Nanobody mutations against a flagellin N-terminal domain-containing protein

The target is a flagellin N-terminal domain-containing protein from a marine sediment metagenome, possibly a single domain of it: MSWTLTTSGSAVIKAGIHANDITLSGTELAKMSDEAEGYVENITRRKWVDNHAGLDTGIKGVLSDITSSLIGMAIVSYDNTGYLAREADMIMNFNNDRITKGMTALKDFKSNDLKAP

The starting nanobody, numbered sequentially, is: QVQLQESGGGLVQAGGSLRLSCAASGSGYIILAMGWYRQAPGKQRELVAAIYLLGLIKYANSVKGRFTISRDNAANTVYLQMNSLKPEDTAVYYCNVYTIDTDYERPDYWGQGTQVTVSS

Modelled complex:
């Protein structure tokens, strides 16, 4: 089930100012979301997708940021036509930083903090 | 810090098939792309096929429909199934892994190369 941890709009924004110039179909983006959600669950060893509705709003936000950042990095890596080299570097570094900080934030939450009130 | 283990290759008759594999190991990085380049004698190295972070794929026009790239996400292993091989596919095939690390460098890693020879 695509687009559980984030939305296509949130993810495409992570590819920067030229996001509208990128010729990826909605189907391709949905497959990228499935892969990204799997990536996040594998690294954290948690079933975020199946349990998403019951998660705390803050945790949902961190998951969306990580997942969107993975998708943004994948887009720029795959098709960087129209990006200046410096621009691509900034986008890649920003998204990598968001993933790193997001993963750290998930590790700092206790089990009770993961659930919605 | 990325270590590559390549396998596959060899001599095959035209029309035959081969399967290459490349496994990446190590930590502290995200793999942005994995795939193969090839180099025939007297020619420049060219992209054959790559699979990108989150599953998007590129093929060289010369191999579309004959070669299939795939990935085992759990093992960071990429496979190239080469069908309907032609003598012009003869080359050394190099695994390439493109990464981003925690220092925000984006290094490439290259395998030692695997000879593929297609005879008439």
């Amino acid at each position: 089930m695509s687009w559980t941890l984030t939305t296509s709009g949130s993810a495409v924004i992570k590819a920067g100012i030229h996001a509208n110039d990128i010729t990826l179909s909605g189907t391709e983006l949905a497959k990228m979301s499935d892969e990204a959600e799997g990536y996040v669950e594998n690294i954290t060893r948690r079933k975020w997708v199946d349990n998403h509705a019951g998660l705390d709003t803050g945790i949902k936000g961190v998951l969306s940021d990580i997942t969107s950042s993975l998708i943004g990095m994948a887009i720029v890596s795959y098709d960087n036509t129209g990006y200046l080299a410096r621009e691509a570097d900034m986008i890649m570094n920003f998204n990598n930083d968001r993933i790193t900080k997001g993963m750290t934030a998930l590790k700092d939450f206790k089990s009770n903090d993961l659930k919605a009130p | 810090q990325v270590q590559l283990q390549e396998s596959g290759g060899g001599l095959v008759q035209a029309g035959g098939s081969l399967r290459l594999s490349c496994a990446a190991s190590g930590s502290g990085y995200i793999i942005l792309a994995m795939g193969w380049y090839r180099q025939a004698p007297g020619k420049q190295r060219e992209l054959v096929a790559a699979i990108y972070l989150l599953g998007l794929i590129k093929y060289a026009n010369s191999v579309k429909g004959r070669f299939t790239i795939s990935r085992d996400n759990a093992a960071n292993t990429v496979y190239l199934q080469m069908n309907s091989l032609k003598p012009e596919d003869t080359a050394v095939y190099y695994c390439n892994v493109y990464t981003i690390d925690t220092d925000y460098e984006r290094p490439d890693y290259w395998g030692q190369g695997t000879q593929v020879t297609v005879s008439s």

All structures and outcomes here are model predictions, not measurements, and real binding may differ.

Step 1. L32I/Y104W greatly reduces predicted binding. In the starting binder, L32 in CDR1 touches target M92, while Y104 in CDR3 lies against target N93, N96 and D97, hydrogen bonding to D97. The variant has no reliable pose, so losing the hydroxyl and branching the leucine differently are both only suspects. The start remains the incumbent, the best design so far.

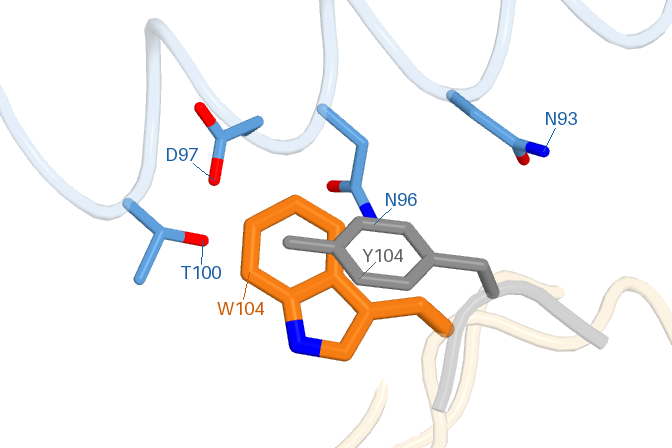
Y104W overlaid on the earlier pose near target N93, N96 and D97, with the old side chain gray, the new one orange and target residues blue. These views use one predicted model apiece and draw its polar contacts as dashes; the discussion ignores those that don't recur across predictions.

Step 2. I30Y/L53Y ranks far worse. Binder I30 in CDR1 contacts target M73 and I99, and binder L53 in CDR2 contacts target M73 and A74. The model cannot place the variant with confidence. A pair of tyrosines may be too bulky for this shared hydrophobic patch.

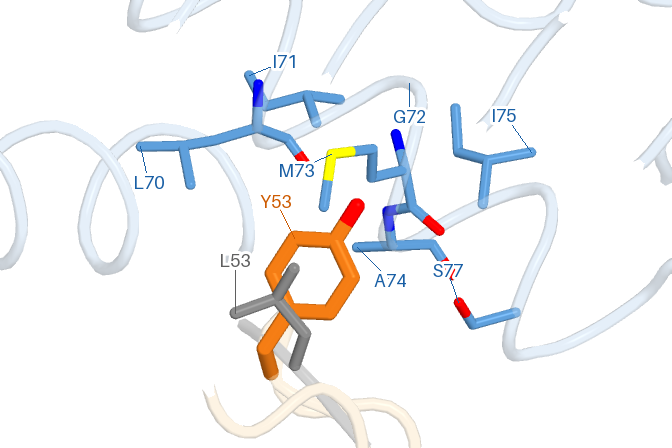
L53Y overlaid on the earlier pose near target L70, M73 and A74.

Step 3. With Y98N/I100Y, both in CDR3, predicted binding is improved. Binder position 98 has no stable target contact either way. Y100 keeps the isoleucine's contacts with target M92 and N96, reaches M73 and N93, and hydrogen bonds to N93. A ring with a polar tip plausibly suits this mix of methionines and asparagines, though neither mutation is tested alone. Elsewhere, binder L56 gains target E28 and K31, while binder D101 loses its backbone hydrogen bond to target N96. This becomes the incumbent.

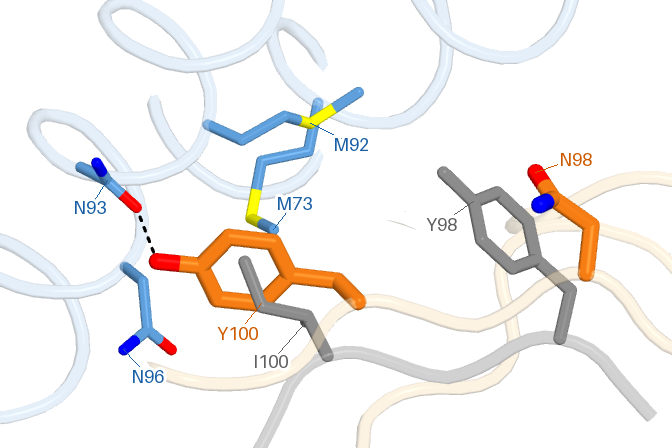
Y98N/I100Y with target M73, M92, N93 and N96.

Step 4. Predicted affinity is much lower for L32I/Y100S, which has no dependable pose. Binder L32 sits against target S77 and M92 in the incumbent. Serine at 100 keeps a hydroxyl but is probably too short to span target M73 and N93. L32I also features in step 1, so it could be responsible too.

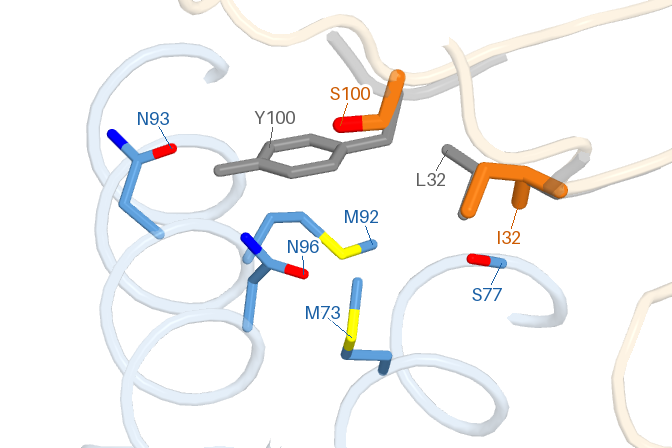
L32I/Y100S overlaid on the earlier pose near target M73, S77, M92 and N93.

Step 5. G28I/T99I ranks better and becomes the incumbent. Neither binder position, in CDR1 and CDR3 respectively, contacts the target consistently before or after. However, neighboring Y29 now rests on target N96 and hydrogen bonds to it, while binder R106 loses a hydrogen bond to the target A85 backbone gained in step 3. The effect may be indirect, perhaps through loop shape.

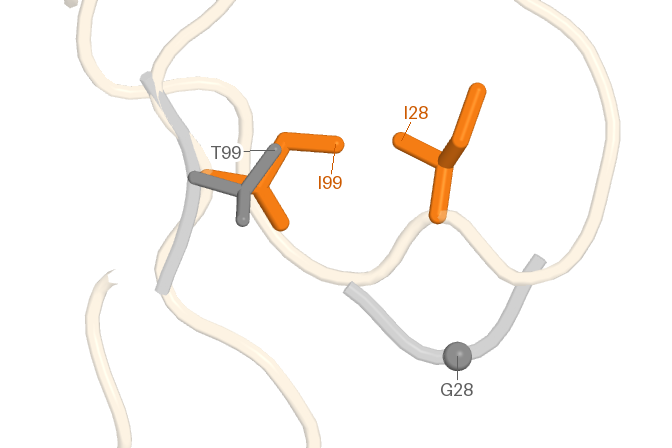
G28I/T99I with the old binder overlaid on the new pose and no target residue close enough to draw.

Step 6. Y29P/R106Y sharply lowers predicted affinity. Proline at binder position 29 gives up the packing and hydrogen bond with target N96. In CDR3, Y106 touches target D89 and M92 and hydrogen bonds to D89, but the arginine's salt bridge to D89 is gone. A neutral hydroxyl may be a poor substitute for that charge pairing, and proline may also distort CDR1.

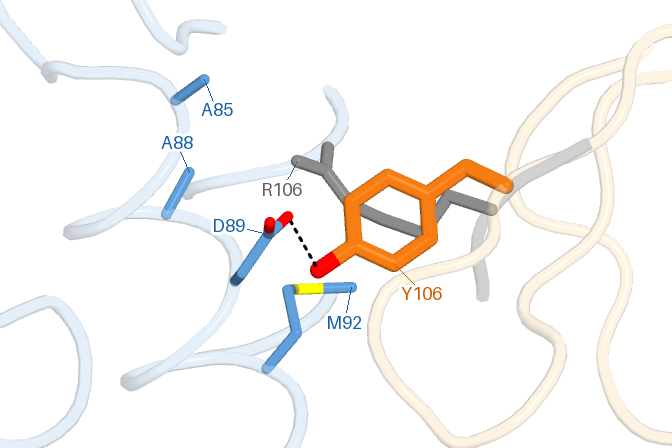
R106Y with target A85, D89 and M92.

Step 7. Y52N/Y100E ranks much worse, and its placement is uncertain. The mutations remove the CDR2 ring lying on target S77 and Y78 and the CDR3 ring lying on target M73, M92 and N96. Asparagine offers less packing surface, and glutamate beside methionines is probably unfavorable.

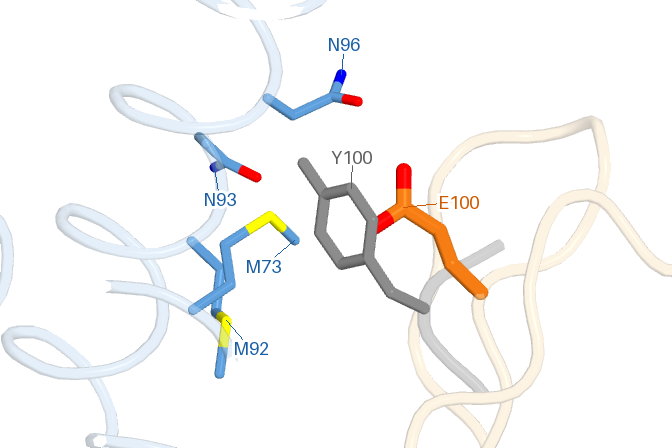
Y100E overlaid on the earlier pose near target M73, M92, N93 and N96.

Step 8. Predicted binding is strongly reduced by Y52R/L54M. In the incumbent, L54 in CDR2 nestles among target M32, E35, A36, L70, I71 and A74, a mostly hydrophobic pocket between helices. No trustworthy pose emerges. Methionine may fit that pocket less snugly, or arginine may be a poor replacement for the ring against target Y78.

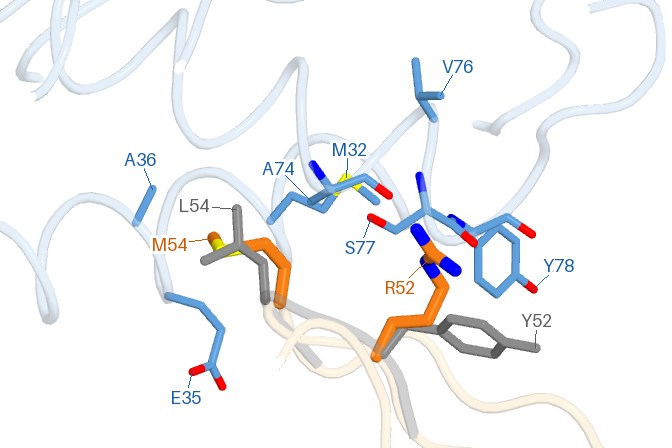
Y52R/L54M overlaid on the earlier pose near target M32, E35, S77 and Y78.

Step 9. For L53A/L54A, predicted affinity is far lower. Binder L53 now covers target L70, M73 and A74, right beside the pocket that holds binder L54. The model finds no convincing pose with the alanines, which suggests that this leucine pair supplies important hydrophobic burial.

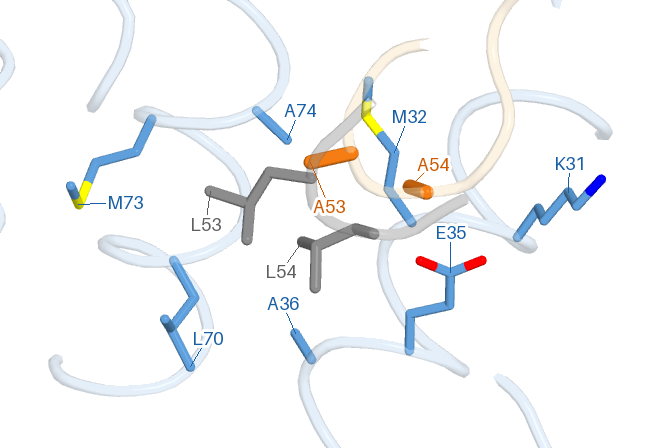
L53A/L54A with target M32, L70, M73 and A74.

Step 10. Y29I/L56V ranks far below the incumbent. Binder I29 loses the tyrosine's hold on target N96. In CDR2, V56 keeps target E28, M32 and Y78 but no longer reaches L24 or K31. Both losses fit shorter side chains, and they appear to outweigh small gains by binder Y100 and R106.

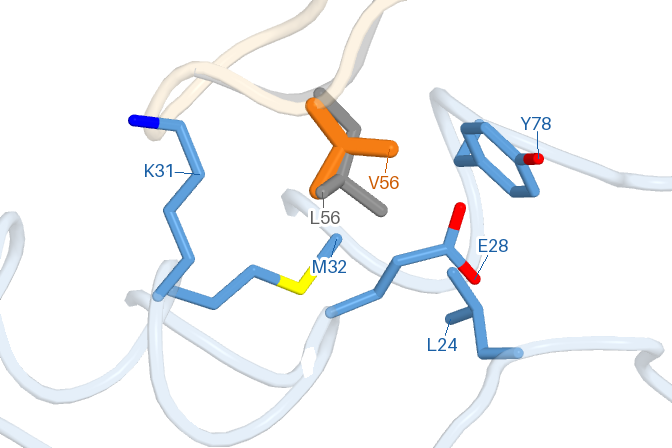
L56V with target L24, E28, K31, M32 and Y78.

Step 11. Y52W/G55Q reduces predicted binding substantially. Binder W52 keeps target S77 and Y78 and adds a hydrogen bond to the S77 backbone. Binder Q55 contacts target K31 and E35, where glycine only grazed K31. Meanwhile, binder L53 loses target L70, and binder K58 loses its hydrogen bond to the target Y78 backbone. The added bulk may shift CDR2, but the contacts alone hardly explain so large a drop.

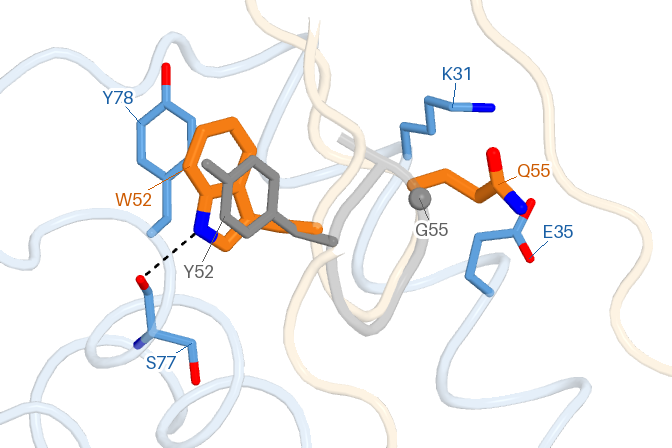
Y52W/G55Q with target K31, E35, S77 and Y78.

Step 12. G55V/Y100R ranks much worse, with no well-defined pose. Valine may strain the CDR2 backbone where glycine allows an easy turn. Arginine at binder position 100 would bring charge to target M73 and M92 in place of a ring.

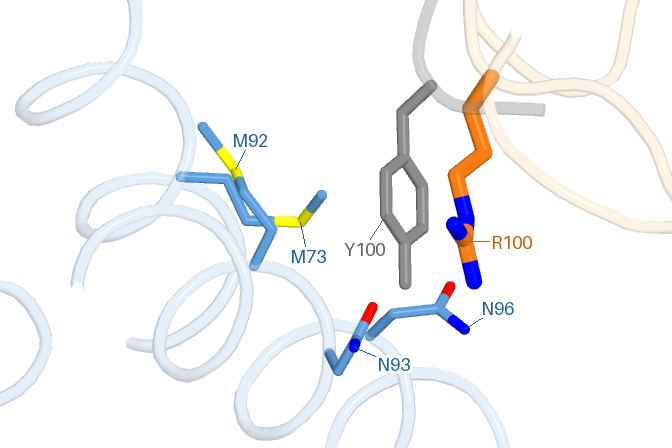
Y100R overlaid on the earlier pose near target M73, M92, N93 and N96.

Step 13. Predicted affinity is considerably lower with I30E/L54W. Glutamate replaces the binder's hydrophobic contact with target M73, and tryptophan is probably oversized for the pocket by target M32 and A74. Both are inferences from the incumbent, since the variant cannot be docked reliably.

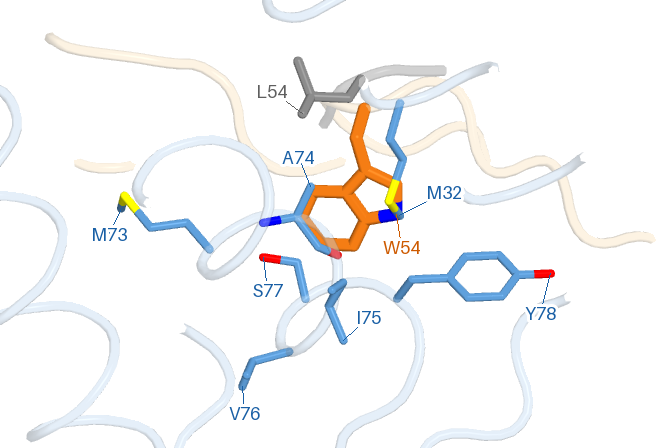
L54W overlaid on the earlier pose near target M32, M73, A74 and Y78.

Step 14. L56I/I57W, both in CDR2, ranks far worse. Binder I56 keeps target E28, K31, M32 and Y78 but loses L24. Binder position 57 stays marginal, brushing target K31 instead of Y78, and binder L53 slips off target L70. These changes look small for the outcome, though leucine's exact shape may matter at 56.

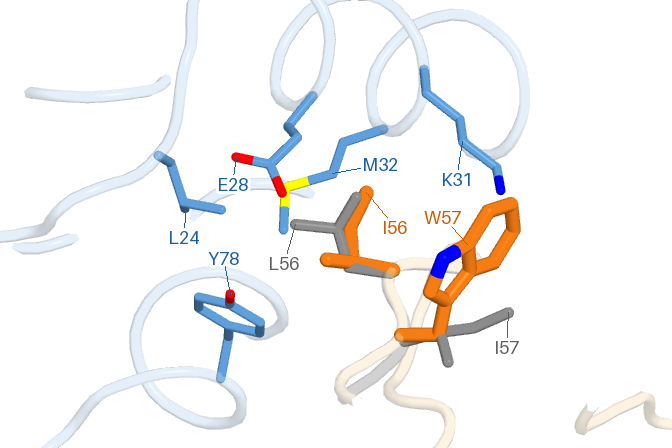
L56I/I57W with target L24, K31, M32 and Y78.

Step 15. With Y52H/L56V, predicted binding is greatly reduced. Binder H52 keeps target Y78 but loses S77, V56 again falls short of target L24 and K31, and binder L53 loses target L70. The smaller side chains seem to leave CDR2 more loosely seated.

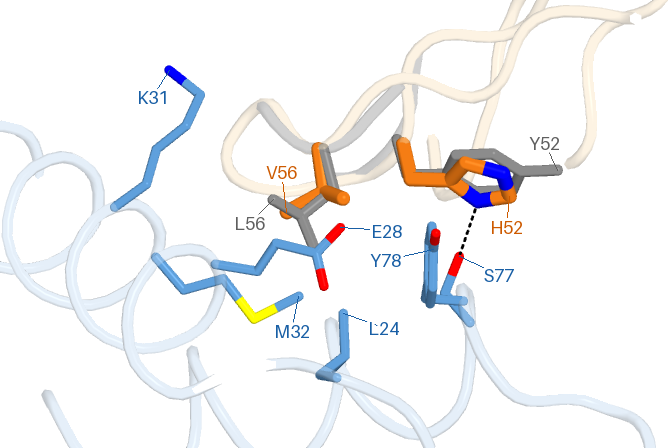
Y52H/L56V with target L24, K31, S77 and Y78.

Step 16. L54F/L56N ranks worse. Binder F54 stays in the pocket, trading target I71 for Y39. Binder N56 keeps target M32 and Y78 and hydrogen bonds to the E28 backbone, but loses L24 and K31, and binder L53 again loses target L70. Keeping the pocket filled may be why the drop is milder than for the other variants at 54.

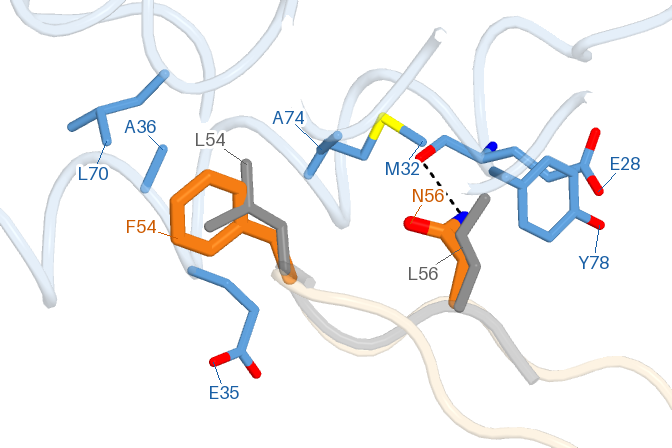
L54F/L56N with target E28, M32, A74 and Y78.

The best design is the step 5 incumbent, carrying G28I/Y98N/T99I/I100Y. It ranks far better than the start and has a confidently predicted interface: QVQLQESGGGLVQAGGSLRLSCAASGSIYIILAMGWYRQAPGKQRELVAAIYLLGLIKYANSVKGRFTISRDNAANTVYLQMNSLKPEDTAVYYCNVNIYDTDYERPDYWGQGTQVTVSS

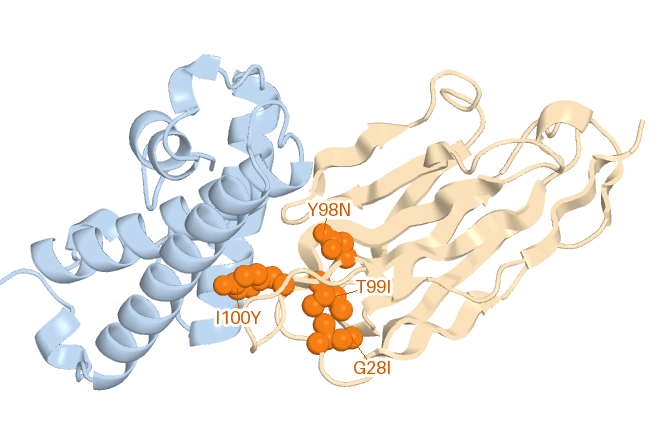
The final complex, with the target pale blue, the binder pale orange and side chains that differ from the start as orange spheres.

For this largely helical site, the predictions favor medium-sized hydrophobic side chains in the core. Binder L53 and L54 cover the surface around target M32, L70 and A74, L56 reaches target L24, and I30 and L32 meet target M73 and M92. Tyrosines suit the mixed surfaces, with binder Y52 on target S77 and Y78, Y29 hydrogen bonding to target N96, and Y100 spanning the methionines while bonding to target N93. Binder K58 bonds to the target Y78 backbone, Y104 touches target N93, and R106 supplies a positive charge for target D89.

The predictions disfavor shrinking or reshaping the leucines, adding bulk to CDR2, replacing G55 and putting charge against the methionines. Because every mutation is tested with a partner, these preferences are tentative for any single position.